# Mutating a minibinder against 7,8-dihydroneopterin aldolase

The target was 7,8-dihydroneopterin aldolase from Alphaproteobacteria.

Target sequence: MTDKITITNMAFYAHHGVLDEEAKLGQRFYVDLVAELDLSAAGESDDYSKAVCYGQLYDAVAAVVHGPRAHLIEAIAERCARAVLDGFPPVQGAIVTVRKPSAPIVGNLDHVSVTVTRRRGAAA

Starting binder sequence: NRPAQRALVAAAPAIARSVASLSPRKQLSGFYAGIVKKVEELVEENGLNPVETEELPMVAEDLFLRFRREFGDKVEREAQ

The predicted pose of the binder on its target:
């Protein structure tokens, strides 16, 4: 599967993180989604009913980020991938990156990020 | 709320000074804790609603990022 829908740099403000300060203050998180699916039917027909709506994909990610607090960005990425796969049957794979610019680390960096890849039928 | 945002920005140097004698990790965490405390004070003092509250924490986050960058630059210079 090589076709994909990509939503880049979805910006959110949320209270994820292990530190009490993170829970209280909140911080910016940025999410990339790559949804792997066959785009040929929608592309050949120009028929909305044959497409997966990227607005709905955005909403699924937003619901995770604005949902229950996670301590780890790994958990946010996992939940996003699960939400996409469970909510969008045509999607065969979800690649989710979560960026955390305000990582409380001594050092110069732009962000810390994790990327998870989850595909239907992958071995446990 | 612009007055609360200006007050938060104005408080950042004093918060930075209050932690300046601590180890590098403790300076960073102490600055973060100080900024959070100041945000909580400003929210209470000004009766901010959820929307106004979100704007103030975003300013606080920007101050933290600036402090982390400046502090990281200082540590790197002193290591040379």
């Amino acid at each position: 599967m090589t076709d994909k829908i990509t939503i880049t740099n979805m910006a959110f403000y949320a209270h994820h993180g292990v530190l009490d300060e993170e829970a209280k203050l909140g911080q910016r998180f940025y999410v990339d989604l790559v949804a792997e699916l066959d785009l040929s039917a929608a592309g050949e027909s120009d028929d909305y009913s044959k497409a997966v709506c990227y607005g709905q994909l955005y909403d699924a990610v937003a619901a995770v980020v604005h949902g229950p607090r996670a301590h780890l960005i790994e958990a946010i990425a996992e939940r996003c991938a699960r939400a996409v796969l469970d909510g969008f049957p045509p999607v065969q794979g979800a690649i989710v990156t979560v960026r955390k610019p305000s990582a409380p680390i001594v050092g110069n960096l732009d962000h810390v990020s994790v990327t998870v890849t989850r595909r239907r039928g992958a071995a446990a | 709320n612009r007055p609360a945002q200006r007050a938060l920005v104005a408080a950042a140097p004093a918060i930075a000074r209050s932690v300046a004698s601590l180890s590098p990790r403790k300076q960073l965490s102490g600055f973060y804790a100080g900024i959070v405390k100041k945000v909580e004070e400003l929210v209470e003092e000004n009766g901010l609603n959820p929307v106004e509250t979100e704007e103030l924490p975003m300013v606080a986050e920007d101050l933290f990022l600036r402090f982390r960058r400046e502090f990281g630059d200082k540590v790197e210079r002193e290591a040379q």

Every verdict on binding came from a computed assessment of a predicted interface, so neither structures nor outcomes were measured.

## Round 1: D62K

D62K, in the binder's helix 3, was predicted to be harmful compared with the starting design, our first reference. The aspartate had formed a salt bridge with target R28, whereas the lysine variant could not be placed reliably on the target. Bringing two positive charges together was a plausible cause, and the reference stayed.

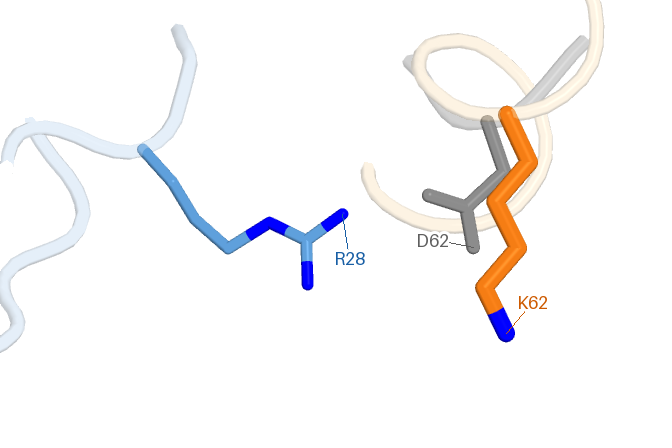
D62K is shown with the old side chain in gray, the new one in orange and target R28 in blue. Here and below, any dashes link polar atoms that lie close in one sampled model; the discussion ignores those that don't recur across predictions.

## Round 2: P57Q and G72A

Together, P57Q and G72A in helix 3 were predicted to be very helpful. The proline had rested against target L25. Glutamine kept that contact, added packing and a backbone hydrogen bond with target Y13, and hydrogen-bonded to the backbone of target K24. Where glycine had grazed target N108, alanine settled against target G107, and binder E54 also gained contact with target Y13.

Proline and glycine both tend to destabilize helices, so either replacement may also have steadied the binder. We could not divide the credit, and both mutations entered the reference.

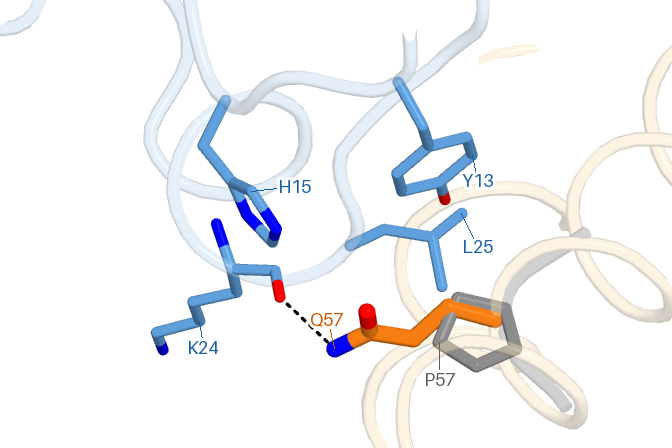
P57Q is shown with target Y13, H15, K24 and L25.

## Round 3: E54Q

The prediction for E54Q, also in helix 3, was harmless, with no real gain. Glutamate and glutamine both lay against target Y13, suggesting that this contact did not need a charge. The reference kept E54.

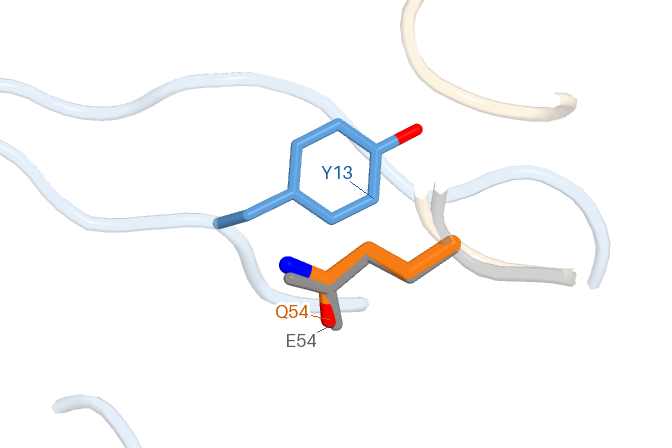
E54Q appears beside target Y13.

## Round 4: M58D and F64E

M58D with F64E was predicted to be very harmful, and the pair was dropped. On helix 3, methionine had covered target Y13 and R28, while phenylalanine had covered target S102 and P104. The variant gave no trustworthy bound arrangement to inspect. Burying charges where nonpolar side chains had sat was probably costly, though neither mutation was tested alone.

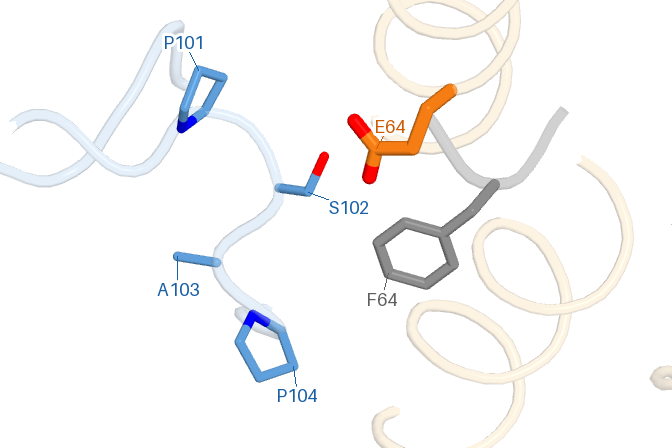
F64E is shown with target P101, S102, A103 and P104.

## Round 5: L65Y

L65Y came out as harmless in the prediction and was not retained. This helix 3 side chain moved its contact from target S102 to P101. Binder R69 gained a salt bridge to target D110, binder M58 a backbone hydrogen bond to target R28, and binder A72 contact with target N108. Meanwhile, binder D62 lost its salt bridge to target R28, so gains and losses may have cancelled.

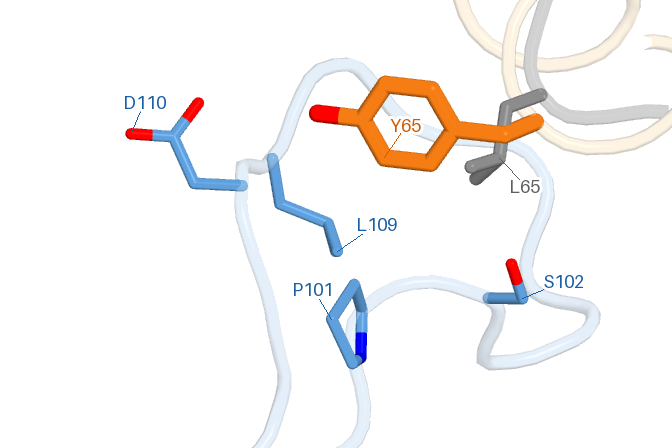
L65Y appears with target P101, S102, L109 and D110.

## Round 6: L28Y and E54V

L28Y in helix 2, paired with E54V in helix 3, was predicted to be very harmful. Binder L28 had nestled against target P104, I105 and V106, but tyrosine missed I105. Binder F64 also lost target S102 and P104, and binder A33 lost target E21.

Valine preserved the glutamate's contact with target Y13. That made the bulky tyrosine the likelier culprit, although valine also suits helices poorly. Neither was kept.

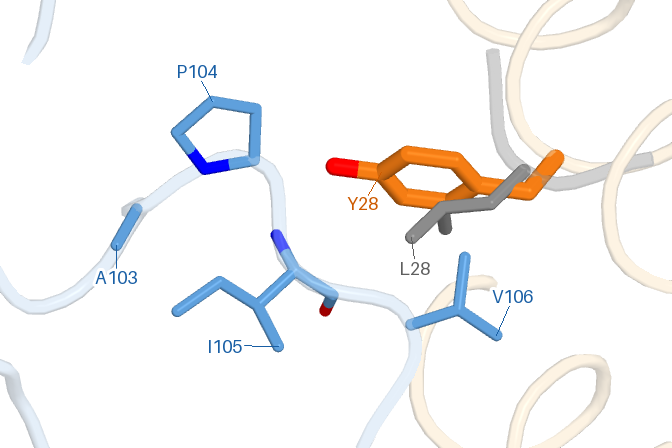
L28Y is shown with target A103, P104, I105 and V106.

## Round 7: L28V and Y32S

Shrinking two helix 2 residues, through L28V and Y32S, was predicted to be very harmful. Of the leucine's three partners, valine reached only target P104. The tyrosine had spanned target E21, E22, L25 and P104, and serine held only E21. Binder F64 picked up target A103, but that apparently could not replace so much lost packing. The reference stood.

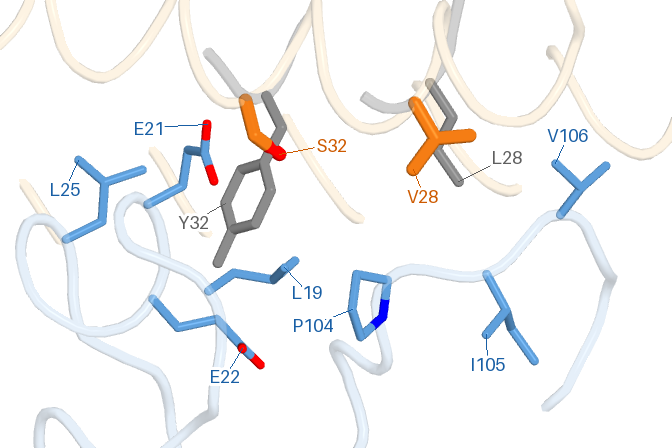
Y32S and L28V appear with target L19, E21, E22, L25 and P104 through V106.

## Round 8: E61D and A72N

The helix 3 pair E61D and A72N was computed to be harmful and was set aside. The shorter aspartate kept the glutamate's contact with target Q27, salt bridge to R28 and hydrogen bond to S102. It lost the packing against target R28 and S102 and the bond to the R28 backbone.

Asparagine kept the alanine's contact with target G107, adding V106 and hydrogen bonds to the I105 and G107 backbones. Elsewhere, binder P24 and L65 gained packing, while binder L28, A33 and R68 lost some. Notice that new hydrogen bonds did not guarantee a better design.

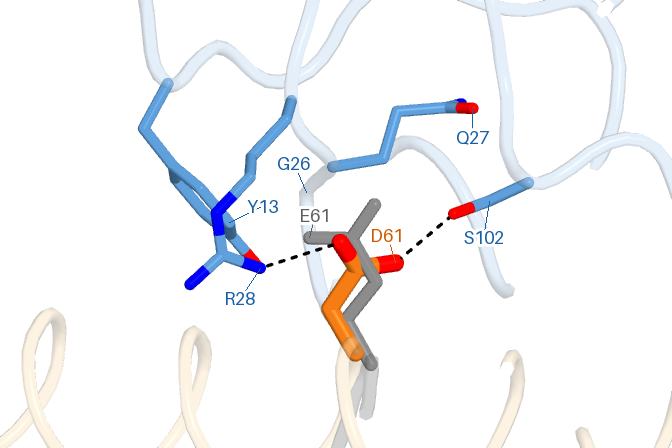
E61D is shown with target Y13, G26, Q27, R28 and S102.

## Round 9: S29L

S29L, in helix 2, was predicted to be helpful. Serine had made no lasting contact, and leucine only brushed target L19 and P104. The clearer changes lay nearby, where binder P24 met target V106 and binder R25 hydrogen-bonded to the backbone of target P104. Leucine favors helices, so it may have helped seat this stretch against the target loop. S29L joined the reference.

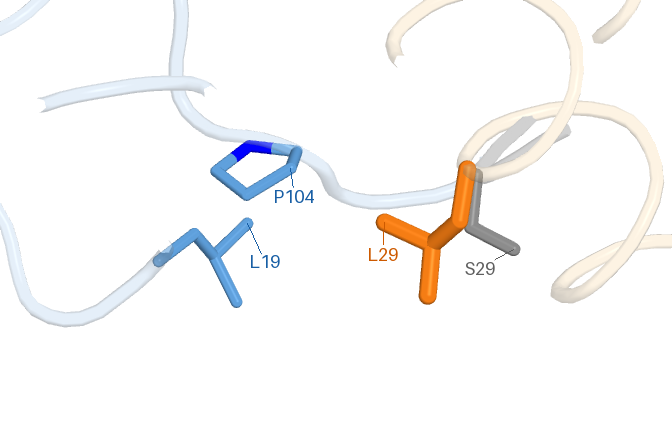
S29L appears with target L19 and P104.

## Round 10: A33L

One turn along helix 2, A33L was predicted to be very harmful. Both alanine and leucine touched target E21, so the contacts did not explain the drop. Perhaps there was too little room for a larger side chain. Alanine stayed.

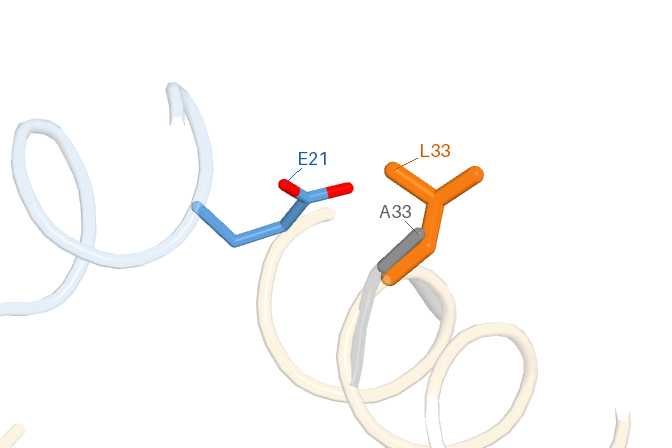
A33L is shown beside target E21.

## Round 11: D73L

For D73L in helix 3, the computed verdict was harmless. The aspartate's hydrogen bond to target N108 gave way to a glancing touch, while binder A72 gained packing against that same residue. The bond therefore seemed dispensable, but with no benefit from the swap, the reference kept D73.

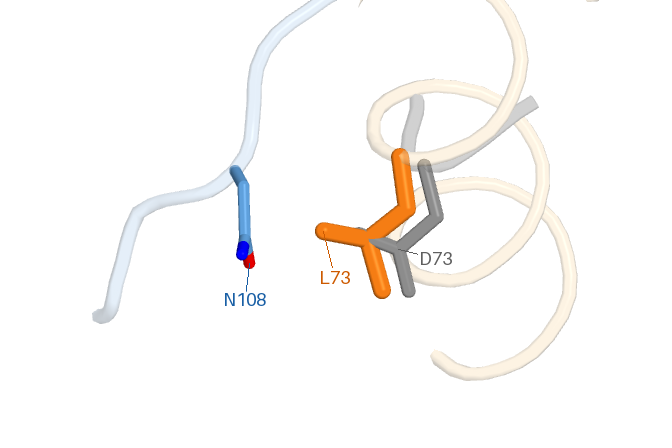
D73L appears beside target N108.

## Round 12: F64Y

Adding a hydroxyl through F64Y was predicted to be harmless. On helix 3, phenylalanine had lain against target S102 and P104. Tyrosine kept S102, lost P104 and hydrogen-bonded to the target backbone at S102 and A103. It looked like an even trade of nonpolar for polar contact, and it was not carried forward.

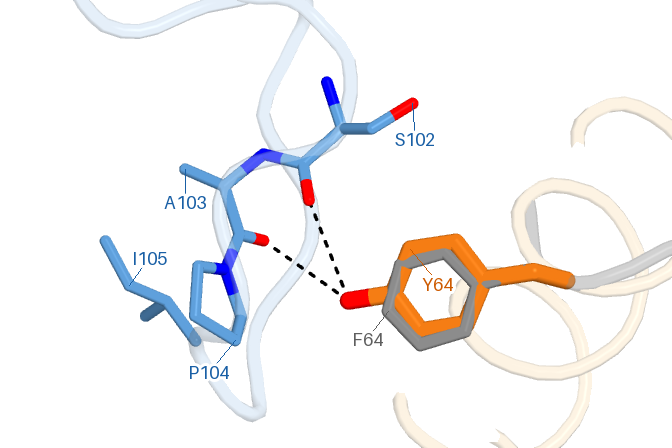
F64Y is shown with target S102, A103, P104 and I105.

## Round 13: D62W

D62W, in helix 3, was harmful according to the prediction and was discarded. Tryptophan gave up the salt bridge to target R28 and found no stable partner. Along with D62K, this suggested a preference for a small, acidic residue here. Recall, though, that the bridge vanished without net cost in round 5, so nearby negative charge may have mattered more than the exact pairing.

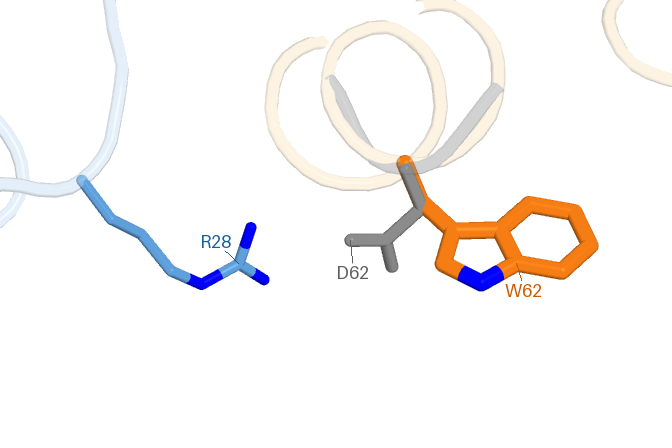
D62W appears beside target R28.

## Round 14: R69H

R69H was modelled as harmless, leaving the reference unchanged. The helix 3 arginine had only skimmed target N108, whereas histidine packed against it and formed a hydrogen bond. As in round 11, bonding to this target residue seemed to matter little, perhaps because water could serve it equally well.

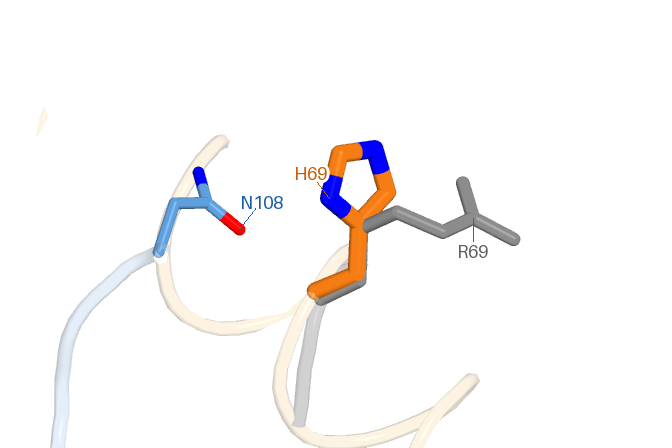
R69H is shown beside target N108.

## Round 15: L28G and V36L

Combining L28G and V36L in helix 2 was predicted to be very harmful. Glycine gave up the leucine's hold on target P104, I105 and V106. Binder P24 and R25 lost their contacts with that loop too, and binder A60 lost target L25.

At binder position 36, leucine met target E21, K24 and L25 just as valine had. This pointed toward the glycine, with its missing side chain and flexible backbone, without clearing V36L. Both were dropped.

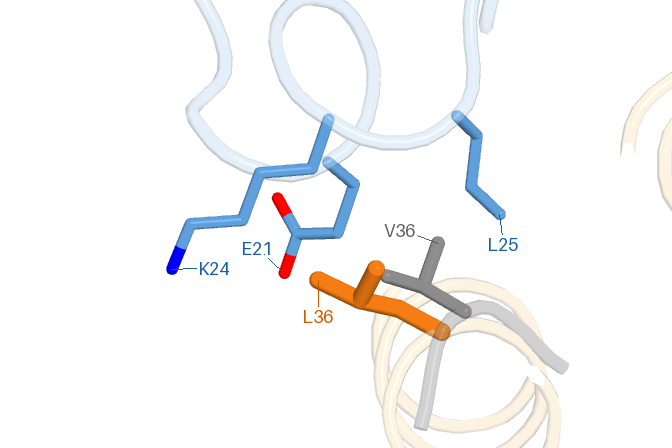
V36L appears with target E21, K24 and L25.

## Round 16: Q57M and L65Y

Q57M and L65Y, both in helix 3, were predicted to be harmful together and were not kept. Methionine retained the backbone hydrogen bond to target Y13 and the contact with target L25, but lost the Y13 packing and the bond to the target K24 backbone. Tyrosine again moved from target S102 to P101.

Binder M58 and E61 both loosened their hold on target R28, although binder E40 gained a salt bridge to target K24 and binder R68 reached target I105 and G107. Since L65Y alone had been harmless on an earlier reference, losing the glutamine's amide was the likelier cause.

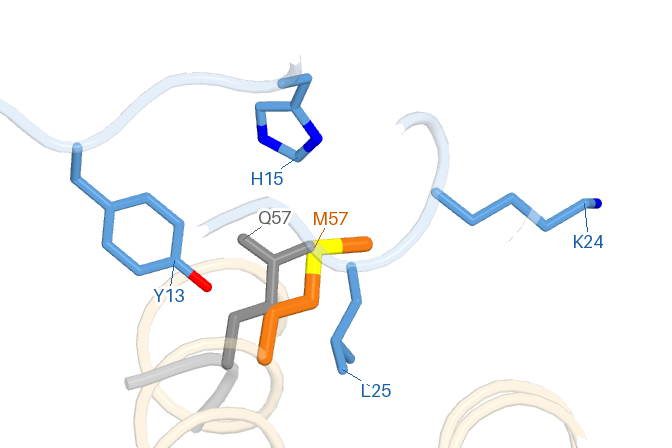
Q57M is shown with target Y13, H15, K24 and L25.

## Round 17: E61D

On its own, E61D was predicted to be harmless, and the reference kept glutamate. Aspartate again preserved the contact with target Q27, the salt bridge to R28 and the hydrogen bond to S102, while giving up the rest. The extra reach thus seemed optional. That cast suspicion on A72N, or the combination, in round 8, though the reference had since acquired S29L.

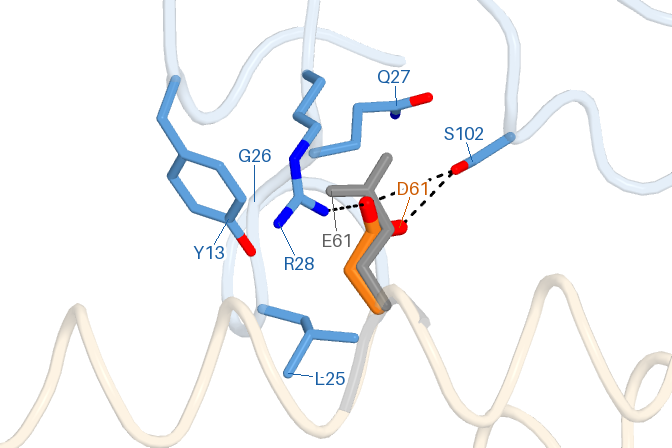
E61D appears with target Y13, L25, G26, Q27, R28 and S102.

## The design with S29L, P57Q and G72A

The best design overall carried S29L, P57Q and G72A. It was predicted to bind far better than the start, and its interface was modelled with confidence.

Final binder sequence: NRPAQRALVAAAPAIARSVASLSPRKQLLGFYAGIVKKVEELVEENGLNPVETEELQMVAEDLFLRFRREFADKVEREAQ

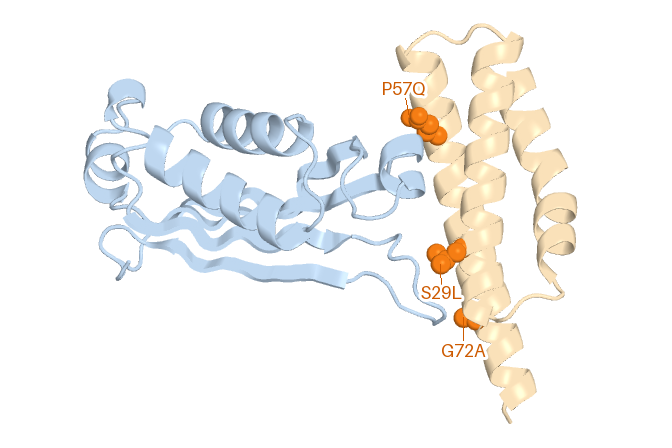
The whole complex is shown with the target in pale blue, the binder in pale orange and the S29L, P57Q and G72A side chains as orange spheres.

So what did this target want from a binder? On helix 2, the predictions favored binder L28 against the target's nonpolar P104 to V106 stretch, and a large aromatic Y32 across target E21, E22 and L25. Every design that replaced either fared much worse, though always with two mutations at once. Single mutations supported leucine at binder position 29 and a small alanine at 33.

On helix 3, they favored binder Q57, whose amide could reach the target K24 backbone, together with a compact A72 by target G107. Around target R28, they favored an acidic binder D62 and accepted either acid at position 61. Binder M58 and an aromatic residue at 64 supplied packing, while binder R68 bonded to the target loop's backbone but was never varied. Binder positions 54, 65, 69 and 73 each tolerated a substitution.

The predictions argued against lysine or tryptophan at binder position 62, added bulk at 33, acids at 58 and 64 together, and combinations that weakened the packing against the target loop around P104.